The binder covered a mostly greasy patch of the target, built from neighbouring strands and the loops beside them, with aromatic, leucine and proline side chains at its centre and a few charged residues at its rim. The target was a MORF/ORRM1/DAG-like MORF domain-containing protein from Mesangiospermae, a member of a plant family known for its part in organellar RNA editing. The binder was a 70-residue minibinder made of three helices. Every structure and every verdict on binding given here came from computation; none was measured.

Target sequence: MAPVFPGCDYEHWLIVMDKPGGEGATKQEMIDCYIKTLAKVVGSEEEAKKKIYNVSCERYFGFGCEIDEETSNKLEGLPGVLFVLPDSYVDPEYKDYGVELFVNGEIFQRSPE

Starting binder sequence: SIFAYMFYYKYYRLKMSGSAKEAEKYYFILRYIARLARENGEPEALLNEFQRTIDEALAILLRIKAAEAQ

Predicted starting complex, target first:
């Protein structure tokens, strides 16, 4: 069991990846890669889409997802995944990290603050 | 910032490492996060704090390596 940090929710994880598709990859190609990566450990792309709640394609490459620690450890072993860590802030007050909300395959831009 | 959160979480993991291999992994992750932060225009004060912490992380890593070579 990992130590508990203030503001950490061990049911929400950030997955940081090497740039999917390399130089020239479109945003949609990156997001497809995020979905496929998670699908490898949750069983299907349909399930992956349900569990992803944000994506990042600019400041860093990766996504936030609702999984447990055991599943996050499996992701850590996959090609393209650089590291994982608990998402400490699924709270709306955790702002300004340049991610977009993701709801079952649809992207919604967060309001900048 | 998100970079500060990522950075200090991984520094904590480095300090808790049980092996030089594990500590070295986290050391390189710290350097990667610091590079991202600079590319994203984070304040220089934060970037300097990251660099100082990376220097401390290297010292920890070298102590673990020396202990394993014993």
């Amino acid at each position: 069991m990992a130590p508990v940090f203030p503001g950490c929710d061990y049911e929400h994880w950030l997955i940081v990846m090497d740039k999917p598709g390399g130089e020239g990859a479109t945003k949609q190609e990156m997001i497809d890669c995020y979905i496929k990566t998670l699908a490898k450990v949750v069983g299907s792309e349909e399930e992956a889409k349900k569990k992803i709640y944000n994506v990042s394609c600019e400041r860093y490459f990766g996504f936030g997802c609702e999984i447990d620690e055991e599943t996050s450890n499996k992701l850590e072993g996959l090609p393209g995944v650089l590291f994982v860590l608990p998402d400490s802030y699924v709270d709306p007050e955790y702002k300004d990290y340049g991610v977009e909300l993701f709801v079952n395959g649809e992207i919604f831009q967060r309001s900048p603050e | 910032s998100i970079f500060a959160y990522m950075f200090y979480y991984k520094y904590y993991r480095l300090k808790m490492s049980g092996s030089a291999k594990e500590a070295e992994k986290y050391y390189f992750i710290l350097r990667y996060i610091a590079r991202l932060a600079r590319e994203n225009g984070e304040p220089e004060a934060l970037l300097n704090e990251f660099q100082r912490t990376i220097d401390e992380a290297l010292a920890i890593l070298l102590r673990i390596k020396a202990a394993e070579a014993q």

In the starting model, helix 1 of the binder lay along the target's F5, L85 and P86, with its first residues near Y94, Y97 and R59. Helix 2 covered the target's L82 and F83, and its far end, with the loop after it, met R59. Helix 3 made no listed contact. The starting design was the first current lead, and each mutant was built from, and compared with, the lead of its moment.

### Mutant 1: Y5→W/I29→Y

Two binder positions changed. On helix 1, Y5 packed against the target's L85, P86 and S88, and its side chain hydrogen-bonded to the backbone of P86. On helix 2, I29 packed against F83. With both swaps in place, the modelled interaction got much weaker, and the lead stayed as it was. Neither new side chain could be placed reliably, so no new contacts can be given. Tryptophan lacks tyrosine's hydroxyl, and its loss may have contributed at position 5.

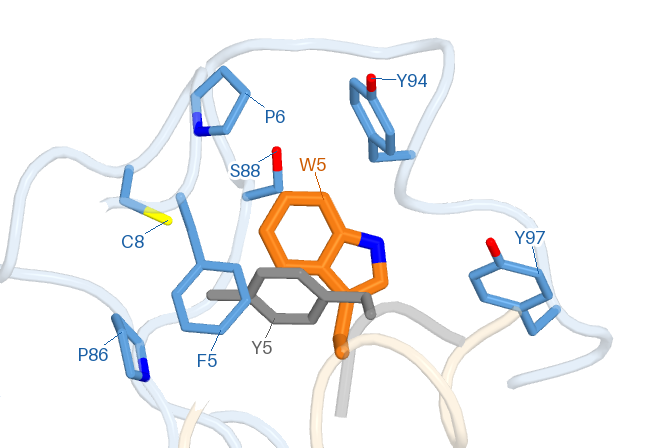
Y5→W near the target's F5, P86, S88 and Y94, with the old side chain in gray, the new one in orange and the target's residues in blue. In every panel, a dashed line is a polar contact in that particular model; only those that persist from model to model count as bonds in the text.

### Mutant 2: Y5→H/N40→D

The same tyrosine, against L85, P86 and S88, was swapped for histidine. At the end of helix 2, N40, which packed on the target's R59 and hydrogen-bonded to its backbone, became aspartate. The modelled interaction was again much weaker, so neither swap was kept. The model did not settle on a trustworthy arrangement for either residue. Histidine, like tryptophan, has no tyrosine hydroxyl, a possible part of the loss; the separate effect of N40→D is unknown.

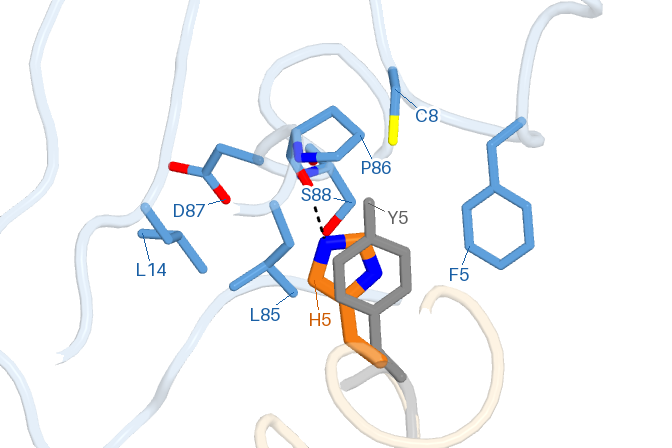
Y5→H beside the target's L85, P86, D87 and S88.

### Mutant 3: F3→R/Y12→I

Both swaps fell on helix 1. F3 packed on the target's R59, and Y12 packed on P3 and F5. This mutant was predicted to bind much more weakly than the current lead, which carried on unchanged. Its interface was too uncertain to read contacts from. Arginine at position 3 would have brought a positive charge towards the positively charged R59, so repulsion is a plausible contributor.

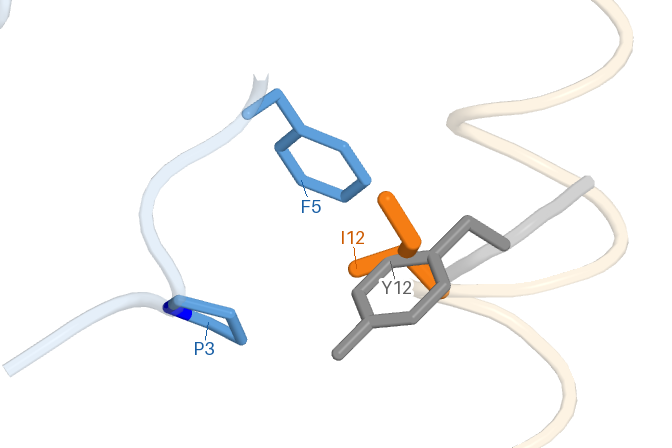
Y12→I, laid onto the earlier design's pose, facing the target's P3 and F5.

### Mutant 4: I2→Y/I29→Y/E42→D

I2, near the start of helix 1, packed on the target's Y94 and Y97. I29 sat against F83, and E42, in the loop after helix 2, formed a salt bridge with R59. Changing all three left the modelled interaction much weaker, and the lead was retained. No dependable position emerged for any of the new side chains. Aspartate keeps glutamate's charge on a shorter chain, so it may have reached R59 less well, though the three effects cannot be separated.

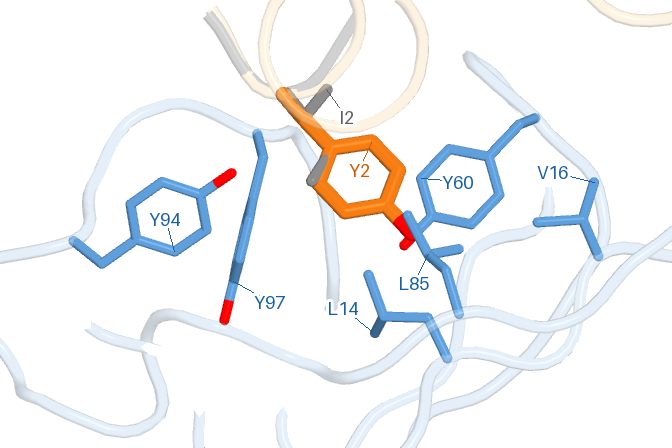
I2→Y, laid onto the earlier design's pose, among the target's Y60, L85, Y94 and Y97.

### Mutant 5: Y9→L/K10→E/K25→G

Y9 packed on the target's F5, L85 and P86. Its neighbour K10 packed on F83, and its side chain hydrogen-bonded to the backbone of V84. K25, on helix 2, made only slight contact with E76. The triple mutant was much weaker in the model, and none of its swaps went forward. Its contacts could not be assigned with confidence. At position 10, glutamate's shorter, charged chain probably offered F83 less nonpolar surface than lysine's long one.

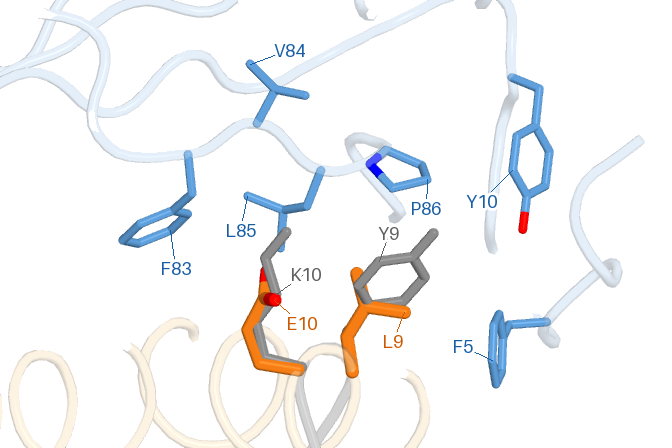
Y9→L and K10→E, laid onto the earlier design's pose, near the target's F5, F83, V84, L85 and P86.

### Mutant 6: F3→Y/Y12→Q

Here F3, the residue against the target's R59, gained a hydroxyl by becoming tyrosine, while Y12, against P3 and F5, became glutamine. Predicted binding dropped sharply once more, and the lead did not change. Where the new side chains would rest remained unclear. Glutamine has no aromatic ring to lay against P3 and F5, which may explain part of the loss.

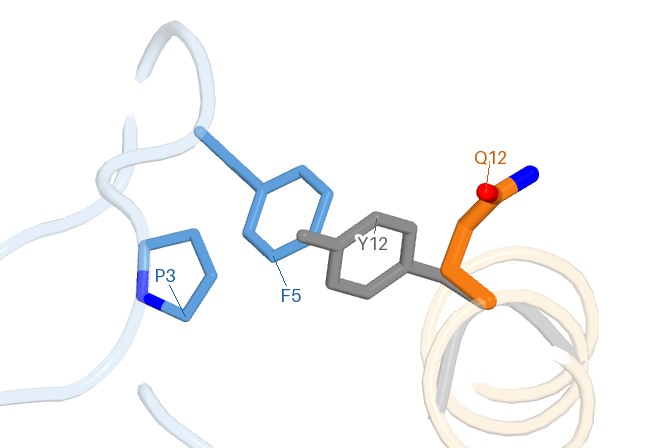
Y12→Q, laid onto the earlier design's pose, facing the target's P3 and F5.

### Mutant 7: I2→L/Y12→L

I2 packed on the target's Y94 and Y97, and Y12 on P3 and F5; both became leucine. The modelled interaction became much weaker, and both swaps were dropped. This time the contacts could be read. L2 kept Y97 and exchanged Y94 for Y60, while L12 only grazed P3 and V4 and no longer met F5. Leucine is smaller than tyrosine and has no ring, which probably thinned the cover at position 12.

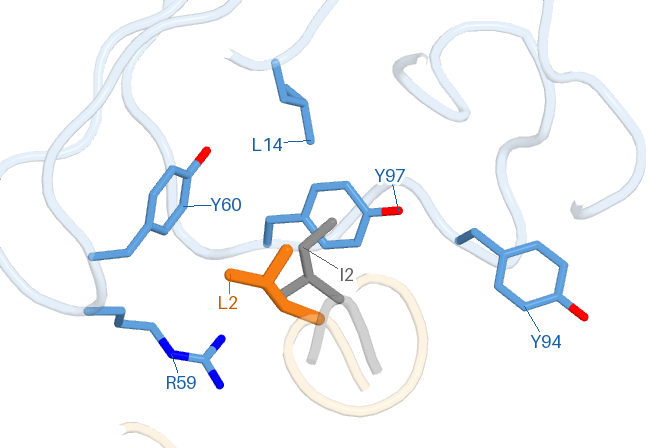
I2→L near the target's Y60, Y94 and Y97.

### Mutant 8: F3→W/E42→Q

Both residues replaced here faced the target's R59: F3 packed on it, and E42 held it in a salt bridge. The computed result was a much weaker interaction, leaving the lead in place. The new side chains had no well-defined placement. Glutamine is uncharged and cannot form a salt bridge, so a lost charge pairing with R59 is a likely contributor, although F3→W may have mattered too.

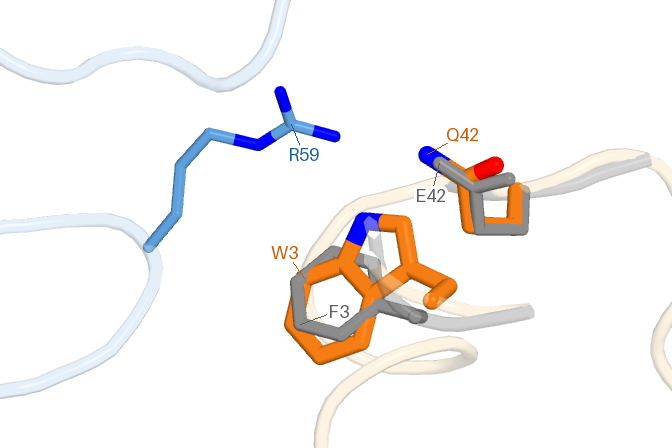
F3→W and E42→Q, laid onto the earlier design's pose, around the target's R59.

### Mutant 9: F3→M/Y9→I/I29→V

F3 packed on the target's R59, Y9 on F5, L85 and P86, and I29 on F83. All three were swapped for other nonpolar residues. Predicted binding was much weaker, and the lead stood. The model gave no firm view of the altered contacts. Valine is slightly smaller than isoleucine and may have covered F83 less fully, but nothing here shows which swap did the most harm.

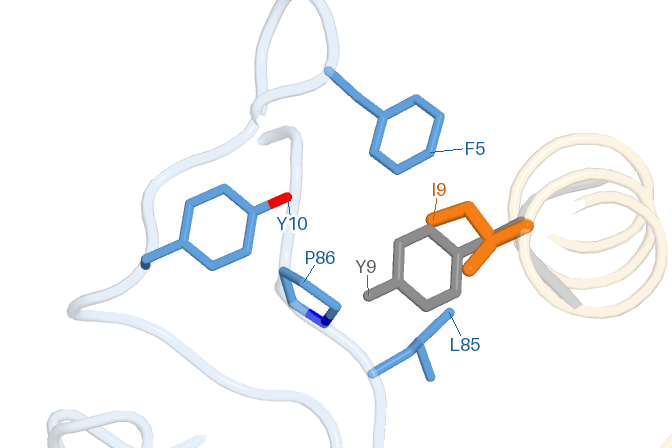
Y9→I, laid onto the earlier design's pose, near the target's F5, L85 and P86.

### Mutant 10: Y9→N/S19→T

Y9, against the target's F5, L85 and P86, became asparagine. S19, in the loop between helices 1 and 2, had no steady contact with the target and became threonine. The modelled interaction got stronger, and both swaps were carried forward in a new current lead. N9 touched only L85, having given up F5 and P86, and T19 touched nothing steadily. The contacts do not explain the gain.

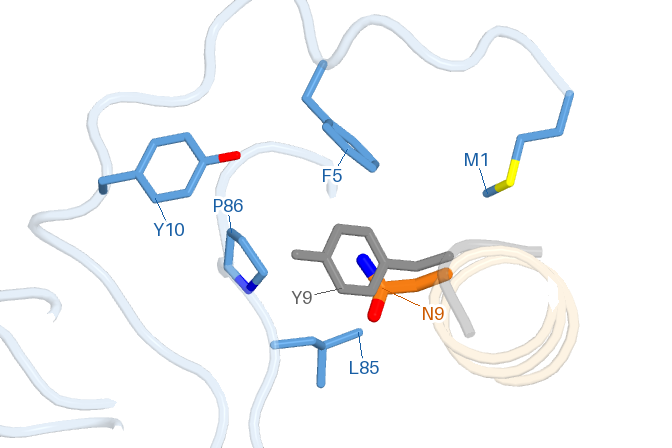
Y9→N near the target's F5, L85 and P86.

### Mutant 11: N9→Y/Y12→W/S17→A

From the new lead, N9, which packed on the target's L85, returned to tyrosine. Y12, on P3 and F5, became tryptophan, and S17, a loop residue without steady target contact, became alanine. The modelled interaction got weaker, so the lead kept N9, Y12 and S17. Y9 nevertheless regained F5 and P86 beside L85, W12 packed on P3, V4 and F5, and the binder's M6 added V16. More contacts came with a poorer prediction, and the contacts do not say why.

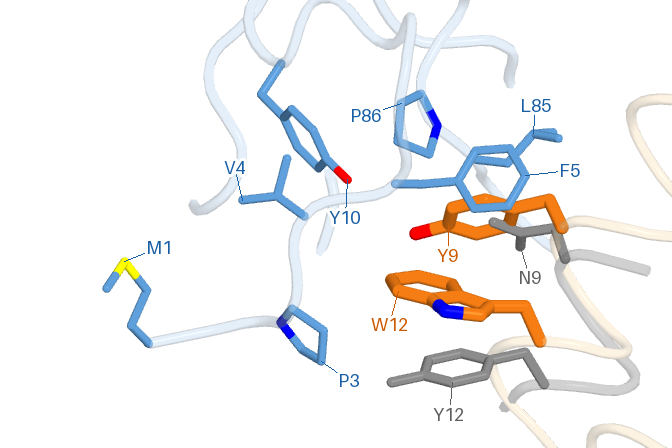
N9→Y and Y12→W among the target's P3, V4, F5, L85 and P86.

### Mutant 12: Y5→N/N9→Y

In the current lead, Y5 packed on the target's L85 and Y89, and its side chain hydrogen-bonded to the backbone of P86. N9 packed on L85. Swapping both made the modelled interaction much weaker, and neither change was kept. N5 hydrogen-bonded to S88 and stayed against Y89, but lost L85 and the bond to P86. Y9 again packed on F5, L85 and P86. Asparagine is small and polar, a poor replacement for an aromatic ring against L85, which may account for much of the loss.

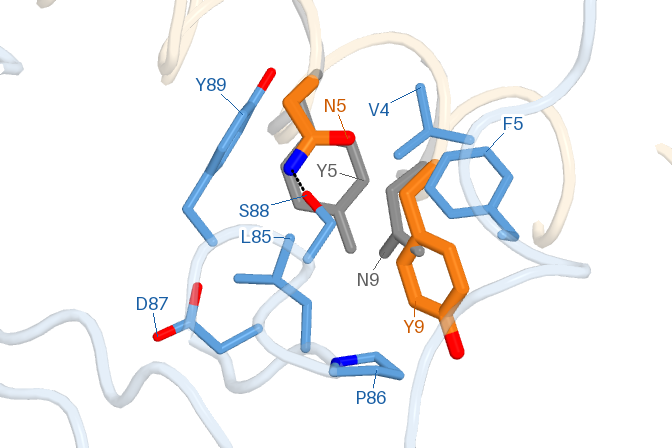
Y5→N and N9→Y near the target's F5, L85, P86, S88 and Y89.

### Mutant 13: Y26→R/I29→Y

Both positions lay on helix 2. Y26 made only marginal contact with the target's E76, and I29 packed on F83. The mutant was predicted to be much weaker than the current lead, which was left alone. R26 found no steady partner. Y29 packed on L82 and F83, and its side chain hydrogen-bonded to the backbone of L82. Elsewhere, the binder's Y5 gained L14 and Y94, and M6 gained V16. The added contacts leave the large loss unexplained.

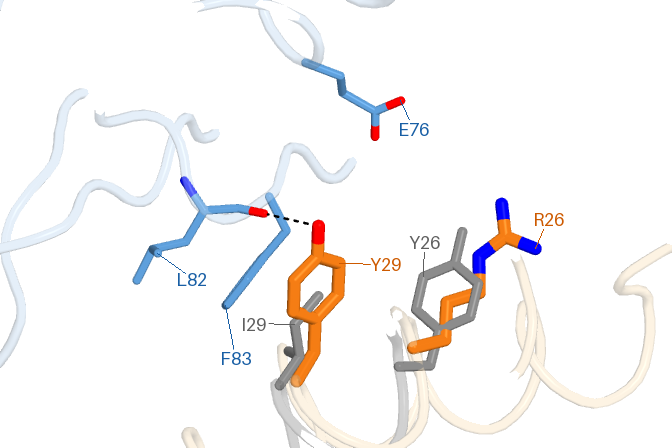
Y26→R and I29→Y near the target's E76, L82 and F83.

### Mutant 14: K10→M/Y12→W/Y32→F

K10 packed on the target's F83, and its side chain hydrogen-bonded to the backbone of V84. Y12 packed on P3 and F5, and Y32, on helix 2, on L82 and F83. With all three swapped, the modelled interaction got weaker, and the lead was unchanged. M10 kept F83 but not the bond to V84, W12 packed on A2 and P3 without F5, and F32 kept only L82. The binder's R13 gained a salt bridge with E76 and a side-chain hydrogen bond to the backbone of V84. The nonpolar contacts lost at F5 and F83 may have outweighed these polar gains.

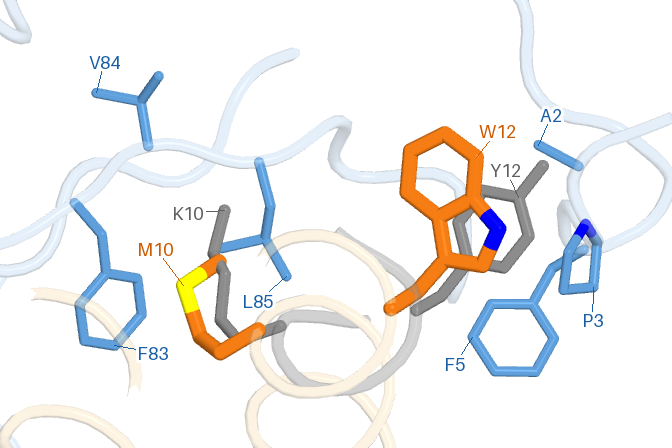
K10→M and Y12→W near the target's A2, P3, F5, F83 and V84.

### Mutant 15: N9→Y/K10→M/Y12→W

N9 packed on the target's L85. K10 packed on F83, with its side chain bonded to the backbone of V84, and Y12 packed on P3 and F5. Together, the three swaps gave a stronger modelled interaction, and all were carried forward, alongside T19, in a new current lead. Y9 packed on F5, L85 and P86, M10 stayed on F83 without the V84 bond, and W12 held both P3 and F5. The binder's M16 also reached P3. Methionine's uncharged, flexible chain probably suited F83, but the gain belongs to the combination.

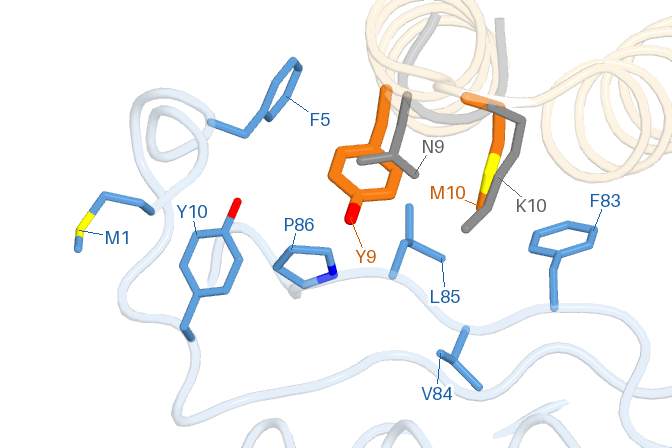
N9→Y and K10→M near the target's F5, F83, V84, L85 and P86.

### Mutant 16: Y32→F/I64→K

Y32 packed on the target's L82 and F83. I64, on helix 3, had no steady contact with the target. After the two swaps, the modelled interaction was essentially unchanged, and the lead was kept as it stood. F32 still packed on L82 and F83, and K64 touched nothing steadily. Tyrosine's hydroxyl had no listed hydrogen bond at position 32, so its removal would be expected to cost little.

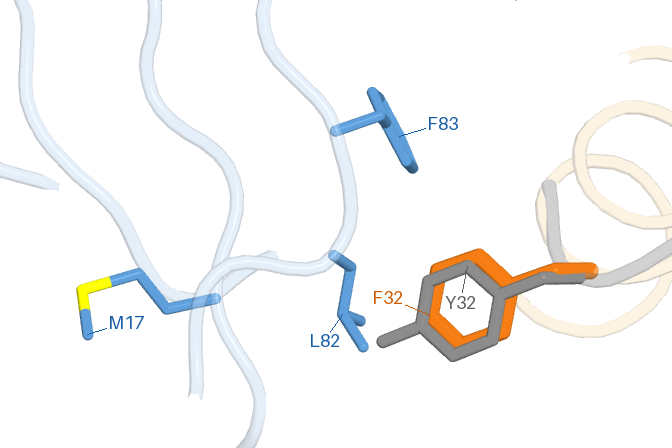
Y32→F against the target's M17, L82 and F83.

### The resulting design

The best design overall was the lead set by mutant 15. It differed from the start by K10→M, Y12→W and S19→T, since position 9 had returned to tyrosine. Its predicted interaction was much stronger than the starting design's, and its modelled interface was confident. It also showed a salt bridge between the binder's K25 and the target's E76.

Final binder sequence: SIFAYMFYYMYWRLKMSGTAKEAEKYYFILRYIARLARENGEPEALLNEFQRTIDEALAILLRIKAAEAQ

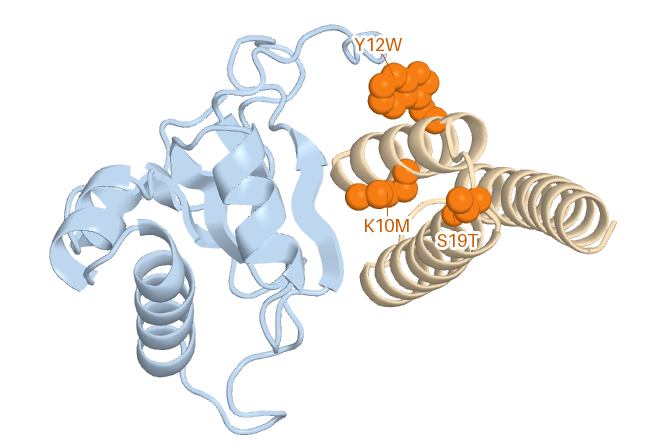
The whole final complex, with the target in pale blue, the binder in pale orange and the side chains that differ from the start as orange spheres.

### What this target wants from a binder

The predictions favored a broad nonpolar face on helix 1, set against the target's P3, F5, F83, L85 and P86. Position 5 appeared to need tyrosine, which combines a ring with a hydroxyl: tryptophan, histidine and asparagine all came with large losses, though always beside another swap. Position 12 favored a large aromatic. Tryptophan was part of the best design, although it also appeared in two weaker mutants, whereas isoleucine, glutamine and leucine appeared only in much weaker ones.

Positions 9 and 10 seemed to depend on their surroundings. Asparagine at 9 came with one gain, and tyrosine with another once methionine sat at 10 and tryptophan at 12. Leucine or isoleucine at 9, and glutamate at 10, appeared only in mutants with large losses.

On helix 2, the predictions favored keeping isoleucine at 29 against F83, since both tyrosine and valine accompanied large losses. Position 32 accepted tyrosine or phenylalanine in the final setting. Around the target's R59, the safest course was to keep F3, N40 and the acidic E42: every mutant altering them was predicted to be much weaker, though none tested them alone. The same held for I2 near Y94 and Y97.

Above all, the predictions advise against counting contacts alone, because some mutants gained them and still weakened.